Target, a DUF3225 domain-containing protein from Alphaproteobacteria: MDDIAEVKYCEQQLREAILHSDVTQLDRLLSDGLIFINQDGARLSKADDIAAHRSDLLAIKTLSEKGECVIQRFGDTATVCLTTEVAGEYADQQFGGTFAYSRIWHQKDGRWQVLLAHCSAVNLTG

Starting design, a 65-residue minibinder: SEEERRREARAELIRLFKEYRRALGTPDGERRFRKLVRHVAKNYPGLQSFLLFIASILREEARRQ

Co-folded model of the target and the binder:
């Protein structure tokens, strides 16, 4: 029976770190080799993410989970798929959107870190 | 002073970003984007990739009218 409680807690910690621009916690939760692929297919690193949060230019104001967060665990590796609605500010400009995220977490020596993340924009149809 | 220069660079970044956003979907948008990117590369070298990510979000918002 796969226990996903640790991964759920890590996901909660990540969300709180993003909302508060907690770079110390982001440094703990993100692998030094992190690859984040955005909706355009461009790659961002852990350093890119931390620099943005450290800059005082970025403020994530809301980060709301939409629908179910699917977590699957395979030993020391876990996959997370969720849809997130984000609103924030960058350089005093408001931005937002709905994004489907996939993350891969891996634990080493009892520490879980994000190795890979990818997002796609979710289009509204109606 | 160095602090004054940093304050001025931040104010200019905010202004350039606002002008870029206003120009989305017009011919002037590409020119304003290049100006924004040059300013970031000069004054905020570690922020260029994240700026491109935000710019991508703003372009998608503008497309969805």
């Amino acid at each position: 029976m796969d226990d996903i409680a640790e991964v759920k807690y890590c996901e909660q910690q990540l969300r709180e770190a993003i909302l508060h621009s907690d770079v110390t916690q982001l440094d703990r939760l993100l692998s030094d080799g992190l690859i984040f692929i955005n909706q355009d297919g461009a790659r961002l690193s852990k350093a890119d993410d931390i620099a943005a949060h450290r800059s005082d230019l970025l403020a994530i104001k809301t980060l709301s989970e939409k629908g179910e967060c699917v977590i699957q665990r395979f030993g020391d590796t876990a996959t997370v798929c969720l849809t997130t609605e984000v609103a924030g500010e960058y350089a005093d400009q408001q931005f937002g959107g709905t994004f489907a995220y996939s993350r891969i977490w891996h634990q080493k020596d009892g520490r879980w870190q994000v190795l890979l993340a990818h997002c796609s924009a979710v289009n509204l149809t109606g | 002073s160095e602090e004054e220069r940093r304050r001025e660079a931040r104010a200019e970044l905010i202004r350039l970003f606002k002008e870029y956003r206003r120009a989305l979907g017009t011919p002037d948008g590409e020119r304003r984007f290049r100006k924004l990117v040059r300013h970031v590369a000069k004054n905020y070298p570690g922020l260029q990739s994240f700026l491109l990510f935000i710019a991508s979000i703003l372009r998608e918002e503008a497309r969805r009218q």

The target site has an aromatic patch formed by Tyr90, Phe95 and Phe99, beside a turn carrying Ala91 and Asp92. The target also presents a helix and loop running from Asp48 to Leu57, and a polar stretch, Asn38 to Asp40, near Leu44. The binder meets this surface mainly with helices 1 and 3.

All structures and outcomes here come from computation, and none has been measured. Each trial mutates the baseline, meaning the best binder design so far.

## Trial 1: R21K+L47Q+F50P+E61D

What is the expected outcome of R21K+L47Q+F50P+E61D? Probably much weaker binding.

In the baseline, binder Phe50 rests against target Leu44, Ala52, Leu58 and Tyr90, and binder Leu47 against target Ala51 and Ser55. Binder Arg21 and Glu61 hydrogen-bond to the target backbone at Gln94 and Gly96, respectively. The variant cannot be placed reliably. Proline may distort helix 3, but the effects of these mutations cannot be separated.

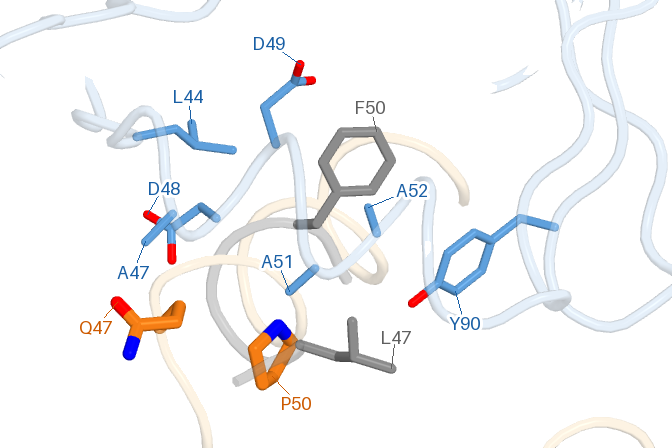
F50P and L47Q are overlaid on the baseline pose near target Leu44, Ala51, Ala52 and Tyr90, with old side chains gray, new ones orange and target residues blue. The close-ups each come from a single predicted structure, whose polar contacts are dashed; the text follows the consensus of the predictions, so the two can differ.

## Trial 2: R10Y+S56A

Does R10Y+S56A increase binding, decrease it or leave it unchanged? The prediction is a large decrease.

Binder Arg10, in helix 1, forms a salt bridge with target Asp56 and hydrogen-bonds to its backbone. Binder Ser56, in helix 3, hydrogen-bonds to target Gln39 and Asp40. Tyrosine lacks the charge and alanine the hydroxyl, which may be why no dependable pose emerges.

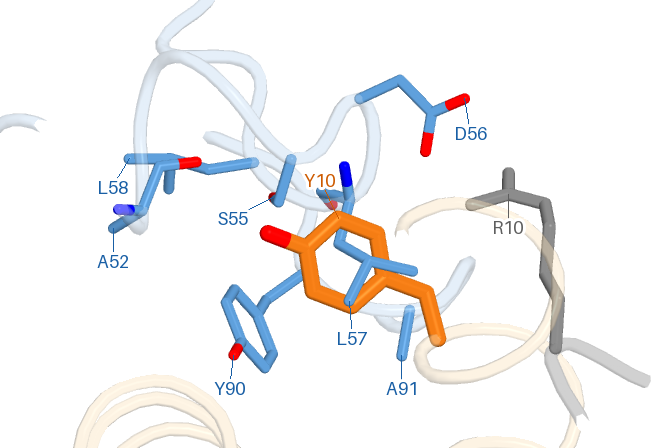
R10Y is overlaid on the baseline pose beside target Ser55, Asp56 and Leu57.

## Trial 3: K18S+F50W+I54L+E61I

Does the K18S+F50W+I54L+E61I variant bind more tightly than the baseline? No, it is predicted to bind far less tightly.

Binder Lys18 normally touches target Gln93, while binder Phe50 and Ile54 both meet target Tyr90. The new arrangement is uncertain. Tryptophan may crowd this region, and isoleucine cannot reproduce the side-chain hydrogen bond from binder Glu61 to target Gly96.

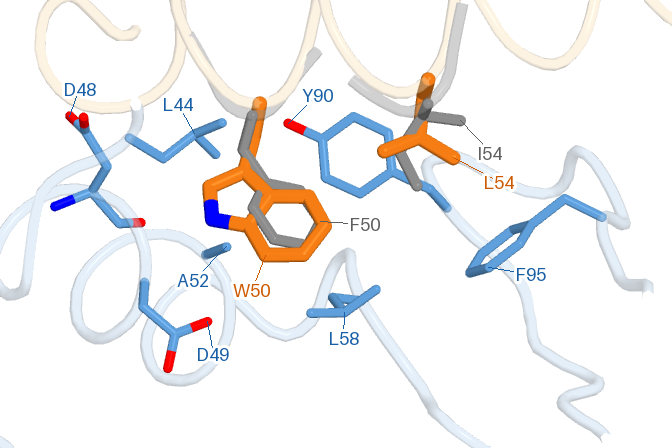
F50W and I54L appear with target Leu44, Ala52, Tyr90 and Phe95.

## Trial 4: L51Q

What should we expect from L51Q? Predicted binding is greatly diminished.

Binder Leu51, in helix 3, only grazes target Tyr90. Glutamine lies against that tyrosine and hydrogen-bonds to it, while binder Arg64 loses its hydrogen bond to target Asn123. These contacts do not readily explain so large a drop. A new hydrogen bond is no guarantee of a better design.

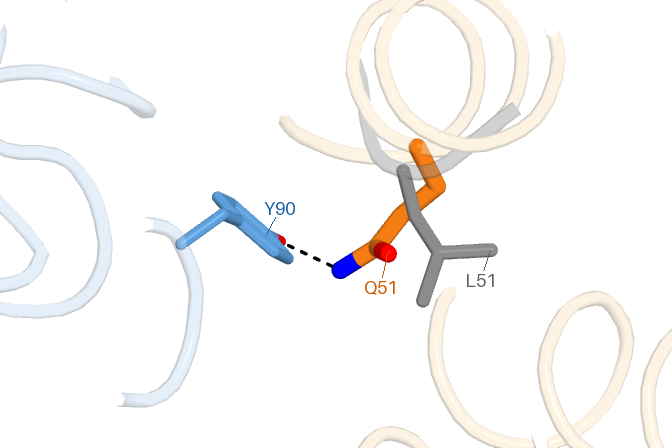
L51Q is shown beside target Tyr90.

## Trial 5: I57L+E60K

Is binding higher, lower or unchanged with I57L+E60K? It is computed to be much lower.

Binder Ile57, in helix 3, spans target Phe95 and Phe99, whereas leucine reaches only the latter. Binder Phe50 also loses target Leu44, and binder Phe53 loses target Phe36 and Cys119. Leucine's different branching may shift the helix. Binder position 60 makes no lasting contact before or after, though its charge reversal could still contribute.

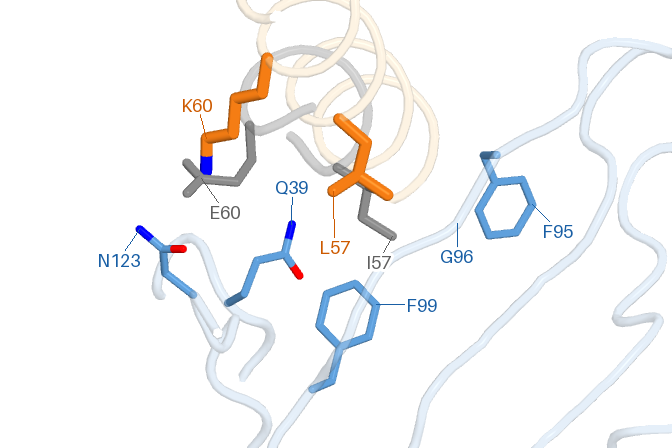
I57L and E60K are drawn with target Gln39, Phe95, Phe99 and Asn123.

## Trial 6: I54N

Does I54N give a tighter complex than the baseline? No, the modelled binding is far weaker.

Binder Ile54 sits against the rings of target Tyr90 and Phe95, and with asparagine there the binder has no convincing placement. An amide is costly to remove from water, so it is probably a poor substitute for a hydrocarbon on this aromatic patch.

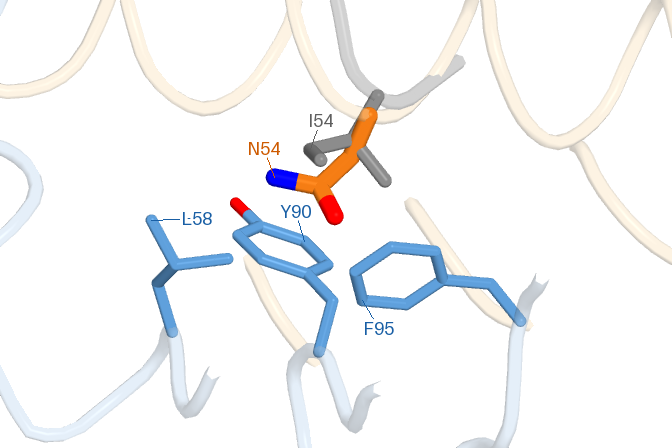
I54N appears among target Leu58, Tyr90 and Phe95.

## Trial 7: S49M

What is the likely result of S49M? Binding is expected to fall sharply.

Binder Ser49, early in helix 3, fits against target Leu44 and Asp48. The variant's contacts cannot be read with confidence, but a long, nonpolar methionine may be too bulky here, and it offers the aspartate no hydrogen-bond donor.

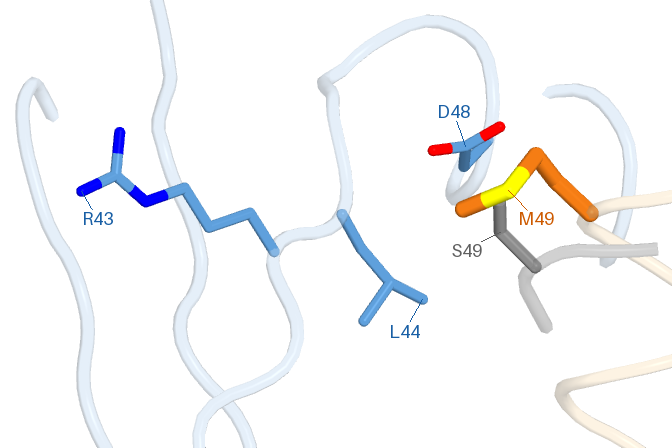
S49M is overlaid on the baseline pose near target Arg43, Leu44 and Asp48.

## Trial 8: F53E+I54V+I57H+E60N

Does F53E+I54V+I57H+E60N strengthen binding, weaken it or make no difference? It weakens predicted binding greatly.

Binder Phe53 lies against target Phe36, Asn38, Leu44 and Cys119, while binder Ile54 and Ile57 cover the aromatic patch. The variant has no reliable pose. Adding a negative charge near target Asp40 while making this face of helix 3 less hydrophobic is a plausible cause, though no single mutation can be blamed.

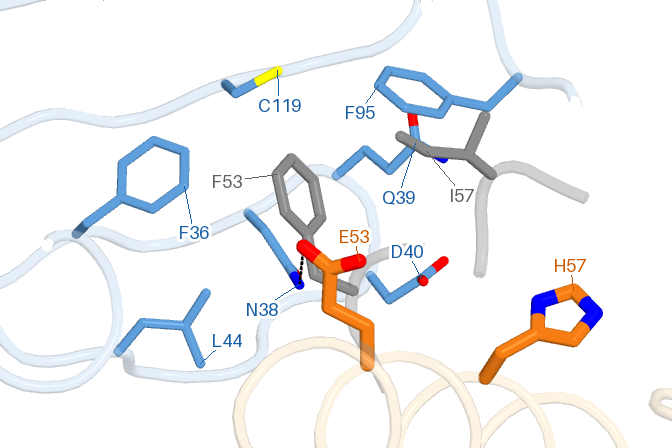
F53E and I57H are shown with target Phe36, Asn38, Asp40, Leu44 and Phe95.

## Trial 9: I57V

Does the I57V variant hold the target more tightly than the baseline does? Yes, it is predicted to, and it becomes the baseline.

Valine keeps the contact with target Phe99 and gives up target Phe95. Meanwhile, binder Phe53 reaches target Ala42, and binder Ser56 gains a hydrogen bond to target Asn38 and packing against target Asp40. Valine branches next to the backbone as isoleucine does, and its smaller size may let the helix settle toward the polar stretch.

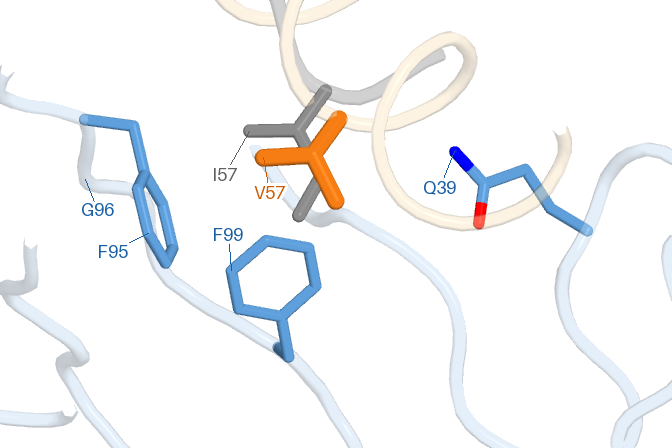
I57V is drawn beside target Gln39, Phe95 and Phe99.

## Trial 10: I14K

What outcome is expected for I14K? Probably diminished binding, so the I57V design remains the baseline.

In helix 1, lysine retains isoleucine's contacts with target Ala91 and Asp92 and adds a salt bridge to the aspartate. Binder Ser49 and Leu58 gain packing too. However, binder Phe53 loses target Ala42 and Cys119, and binder Ser56 loses its bond to target Asn38. These losses may outweigh the new charge pair.

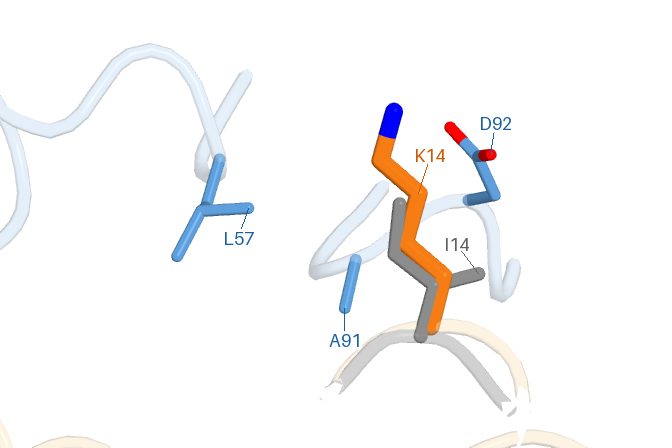
I14K appears with target Leu57, Ala91 and Asp92.

## Trial 11: I14N+F53S+E61Q+R64S

Does binding rise, fall or hold steady with I14N+F53S+E61Q+R64S? It is predicted to fall a long way.

Polar residues replace binder Ile14, which meets target Ala91 and Asp92, and binder Phe53, which covers the area around target Leu44. The bond from binder Glu61 to target Gly96 may also suffer, whereas binder Arg64 only brushes the target in this baseline. With no trustworthy pose, the cause remains open.

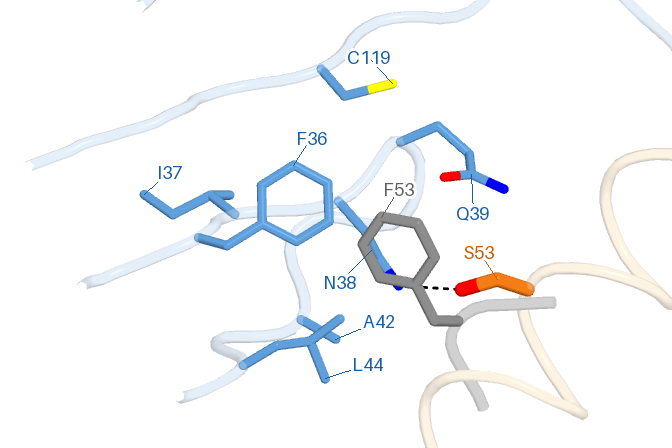
F53S is shown near target Phe36, Asn38, Ala42, Leu44 and Cys119.

## Trial 12: R21H+L47I+F53L+V57G

Is R21H+L47I+F53L+V57G a tighter binder than the baseline? No, it is computed to be far weaker.

All the replaced residues touch the target, and the variant's placement is unresolved. Glycine removes the side chain that meets target Phe99 and tends to destabilize helices. Histidine may also be too short to reach the backbone of target Gln94 as binder Arg21 does.

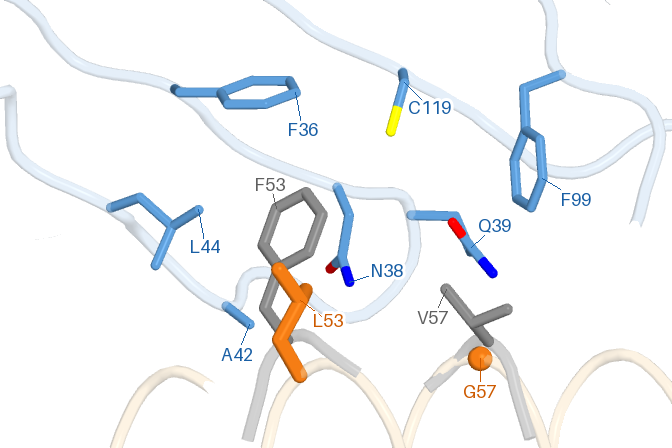
F53L and V57G are overlaid on the baseline pose with target Phe36, Asn38, Leu44 and Phe99.

## Trial 13: L13W+F17V

How is L13W+F17V expected to fare? It probably binds much more weakly.

In helix 1, binder Leu13 touches target Leu57, and binder Phe17 lies against target Tyr90, Ala91 and Gln93. No clear binding arrangement survives the change. Tryptophan may be too large for the first site, valine too short for the second, or both.

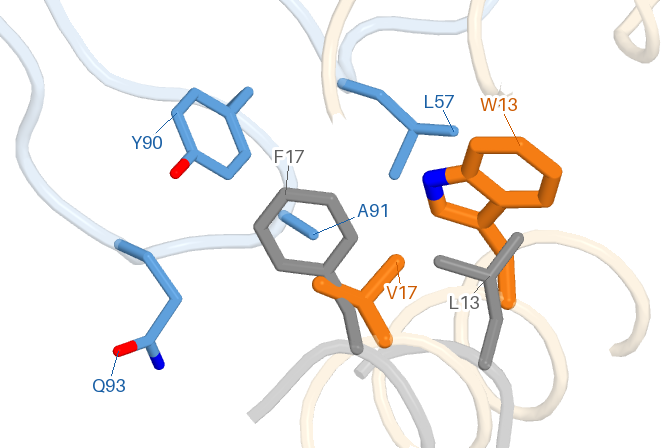
L13W and F17V appear with target Leu57, Tyr90, Ala91 and Gln93.

## Trial 14: L51T+V57I

Is binding increased, decreased or unchanged by L51T+V57I? It is predicted to increase, and both mutations carry forward.

Binder Leu51 has no stable contact in the baseline, whereas threonine rests on target Tyr90 and hydrogen-bonds to it. Binder Ile57 regains target Phe95. Among other shifts, binder Arg21 gains a hydrogen bond to target Gln93, while binder Phe53 loses some packing.

Because V57I restores the original residue, this design differs from the start only by L51T, so threonine accounts for the gain over the start. Glutamine bonds to the same tyrosine in trial 4 and fares badly, suggesting that the polar group needs a compact side chain.

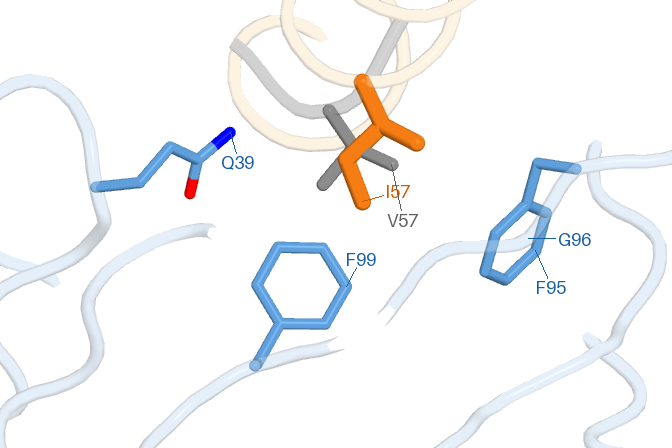
V57I is drawn with target Gln39, Phe95 and Phe99.

## Trial 15: I14K+F17M+F50I+F53T

Does the I14K+F17M+F50I+F53T variant bind more tightly than the baseline? Yes, its modelled binding is tighter, and it becomes the baseline.

Binder Thr53 trades phenylalanine's broad packing for a hydrogen bond to target Asn38 and a backbone hydrogen bond with target Gln39. Binder Met17 preserves the contacts of the ring it replaces, while binder Ile50 keeps target Ala52 and Tyr90 but releases target Leu44 and Leu58. Binder Lys14 forms a salt bridge with target Asp92. Nearby, binder Arg10 gains a bond to the backbone of target Ser55, and binder Leu13 loses its packing.

I14K alone is unfavorable in trial 10, so either its effect depends on its surroundings or the other mutations outweigh it. The credit belongs to the combination.

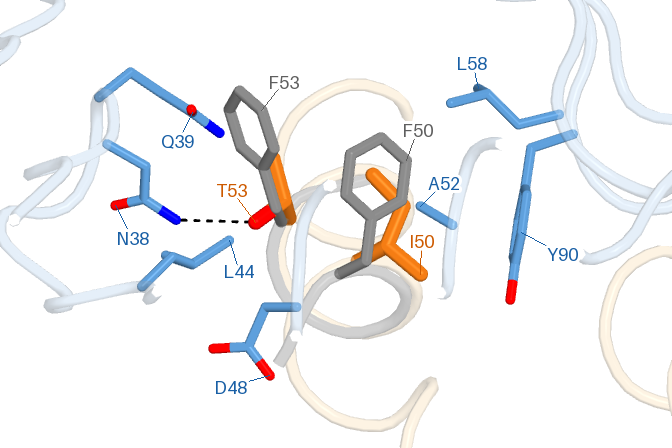
F50I and F53T are shown with target Asn38, Gln39, Leu44, Ala52 and Tyr90.

## Trial 16: K14L+R21L+G46I+I57A

What is the expected effect of K14L+R21L+G46I+I57A? Probably a large loss of binding.

Leucines cannot supply the salt bridge from binder Lys14 to target Asp92 or the hydrogen bonds from binder Arg21 to target Gln93 and Gln94. Alanine offers less surface to target Phe95 and Phe99, and isoleucine adds bulk where the binder's loop skims target Asp48 and Ala51. Any of these could contribute, and the pose is too uncertain to say more.

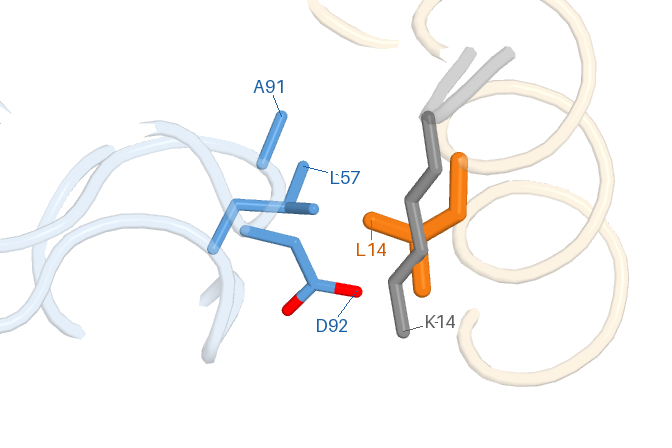
K14L appears beside target Leu57, Ala91 and Asp92.

## Trial 17: R10K

Does R10K raise binding, lower it or leave it as it is? Predicted binding stays about the same, and the baseline is kept.

Lysine retains the hydrogen bond to the backbone of target Ser55 and the contact with target Leu57, but lets go of target Asp56. Binder Lys14 loses its salt bridge and gains contact with target Leu57. Either long, positive side chain appears to serve at binder position 10.

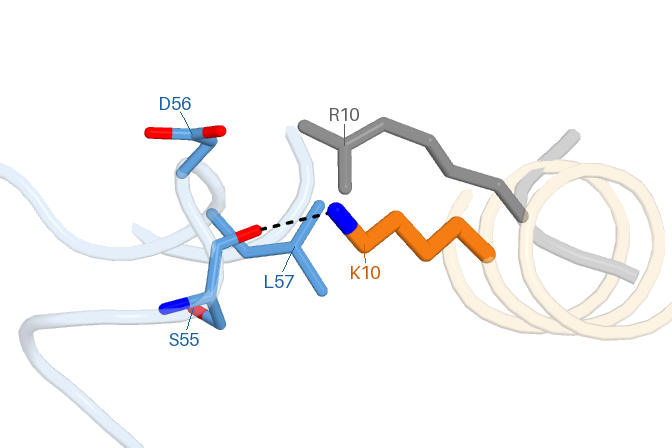
R10K is drawn with target Ser55, Asp56 and Leu57.

## What the target wants

The best design comes from trial 15. It carries I14K+F17M+F50I+L51T+F53T relative to the start and is predicted to bind far better, with a confidently modelled interface.

Final sequence: SEEERRREARAELKRLMKEYRRALGTPDGERRFRKLVRHVAKNYPGLQSITLTIASILREEARRQ

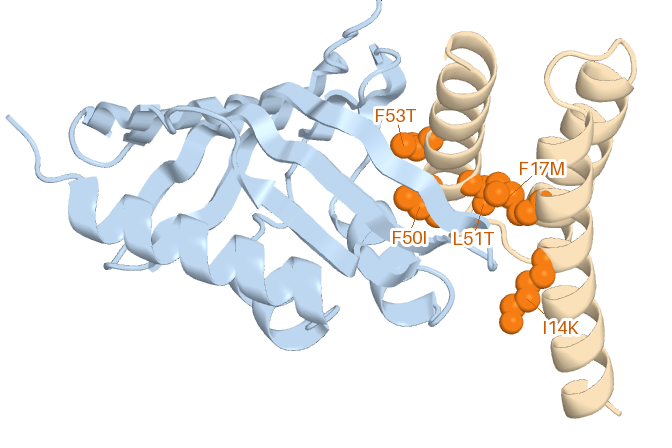
The final complex shows the target in pale blue and the binder in pale orange, with side chains that differ from the start as orange spheres.

On binder helix 3, the predictions favor medium-sized hydrophobic residues over the target's aromatic patch, supplied by binder Ile50, Ile54, Ile57 and Leu58. Valine also works at position 57. Around them, small hydroxyl-bearing residues fit well: binder Ser49, Thr51, Thr53 and Ser56 hydrogen-bond to target Asp48, Tyr90, Asn38 and Asp40, respectively. Binder Glu61 holds the target backbone at Gly96.

On binder helix 1, the predictions favor arginine or lysine at position 10 and methionine or phenylalanine at 17, with Arg21 retained to reach target Gln93 and Gln94. Binder Lys14 is supported only in combination with other mutations.

The clearest substitutions to avoid in the binder, each predicted to be very costly alone, are methionine at 49, glutamine at 51 and asparagine at 54. Proline or glycine in helix 3 and tryptophan at 13 or 50 also look unfavorable, though they appear only alongside other mutations.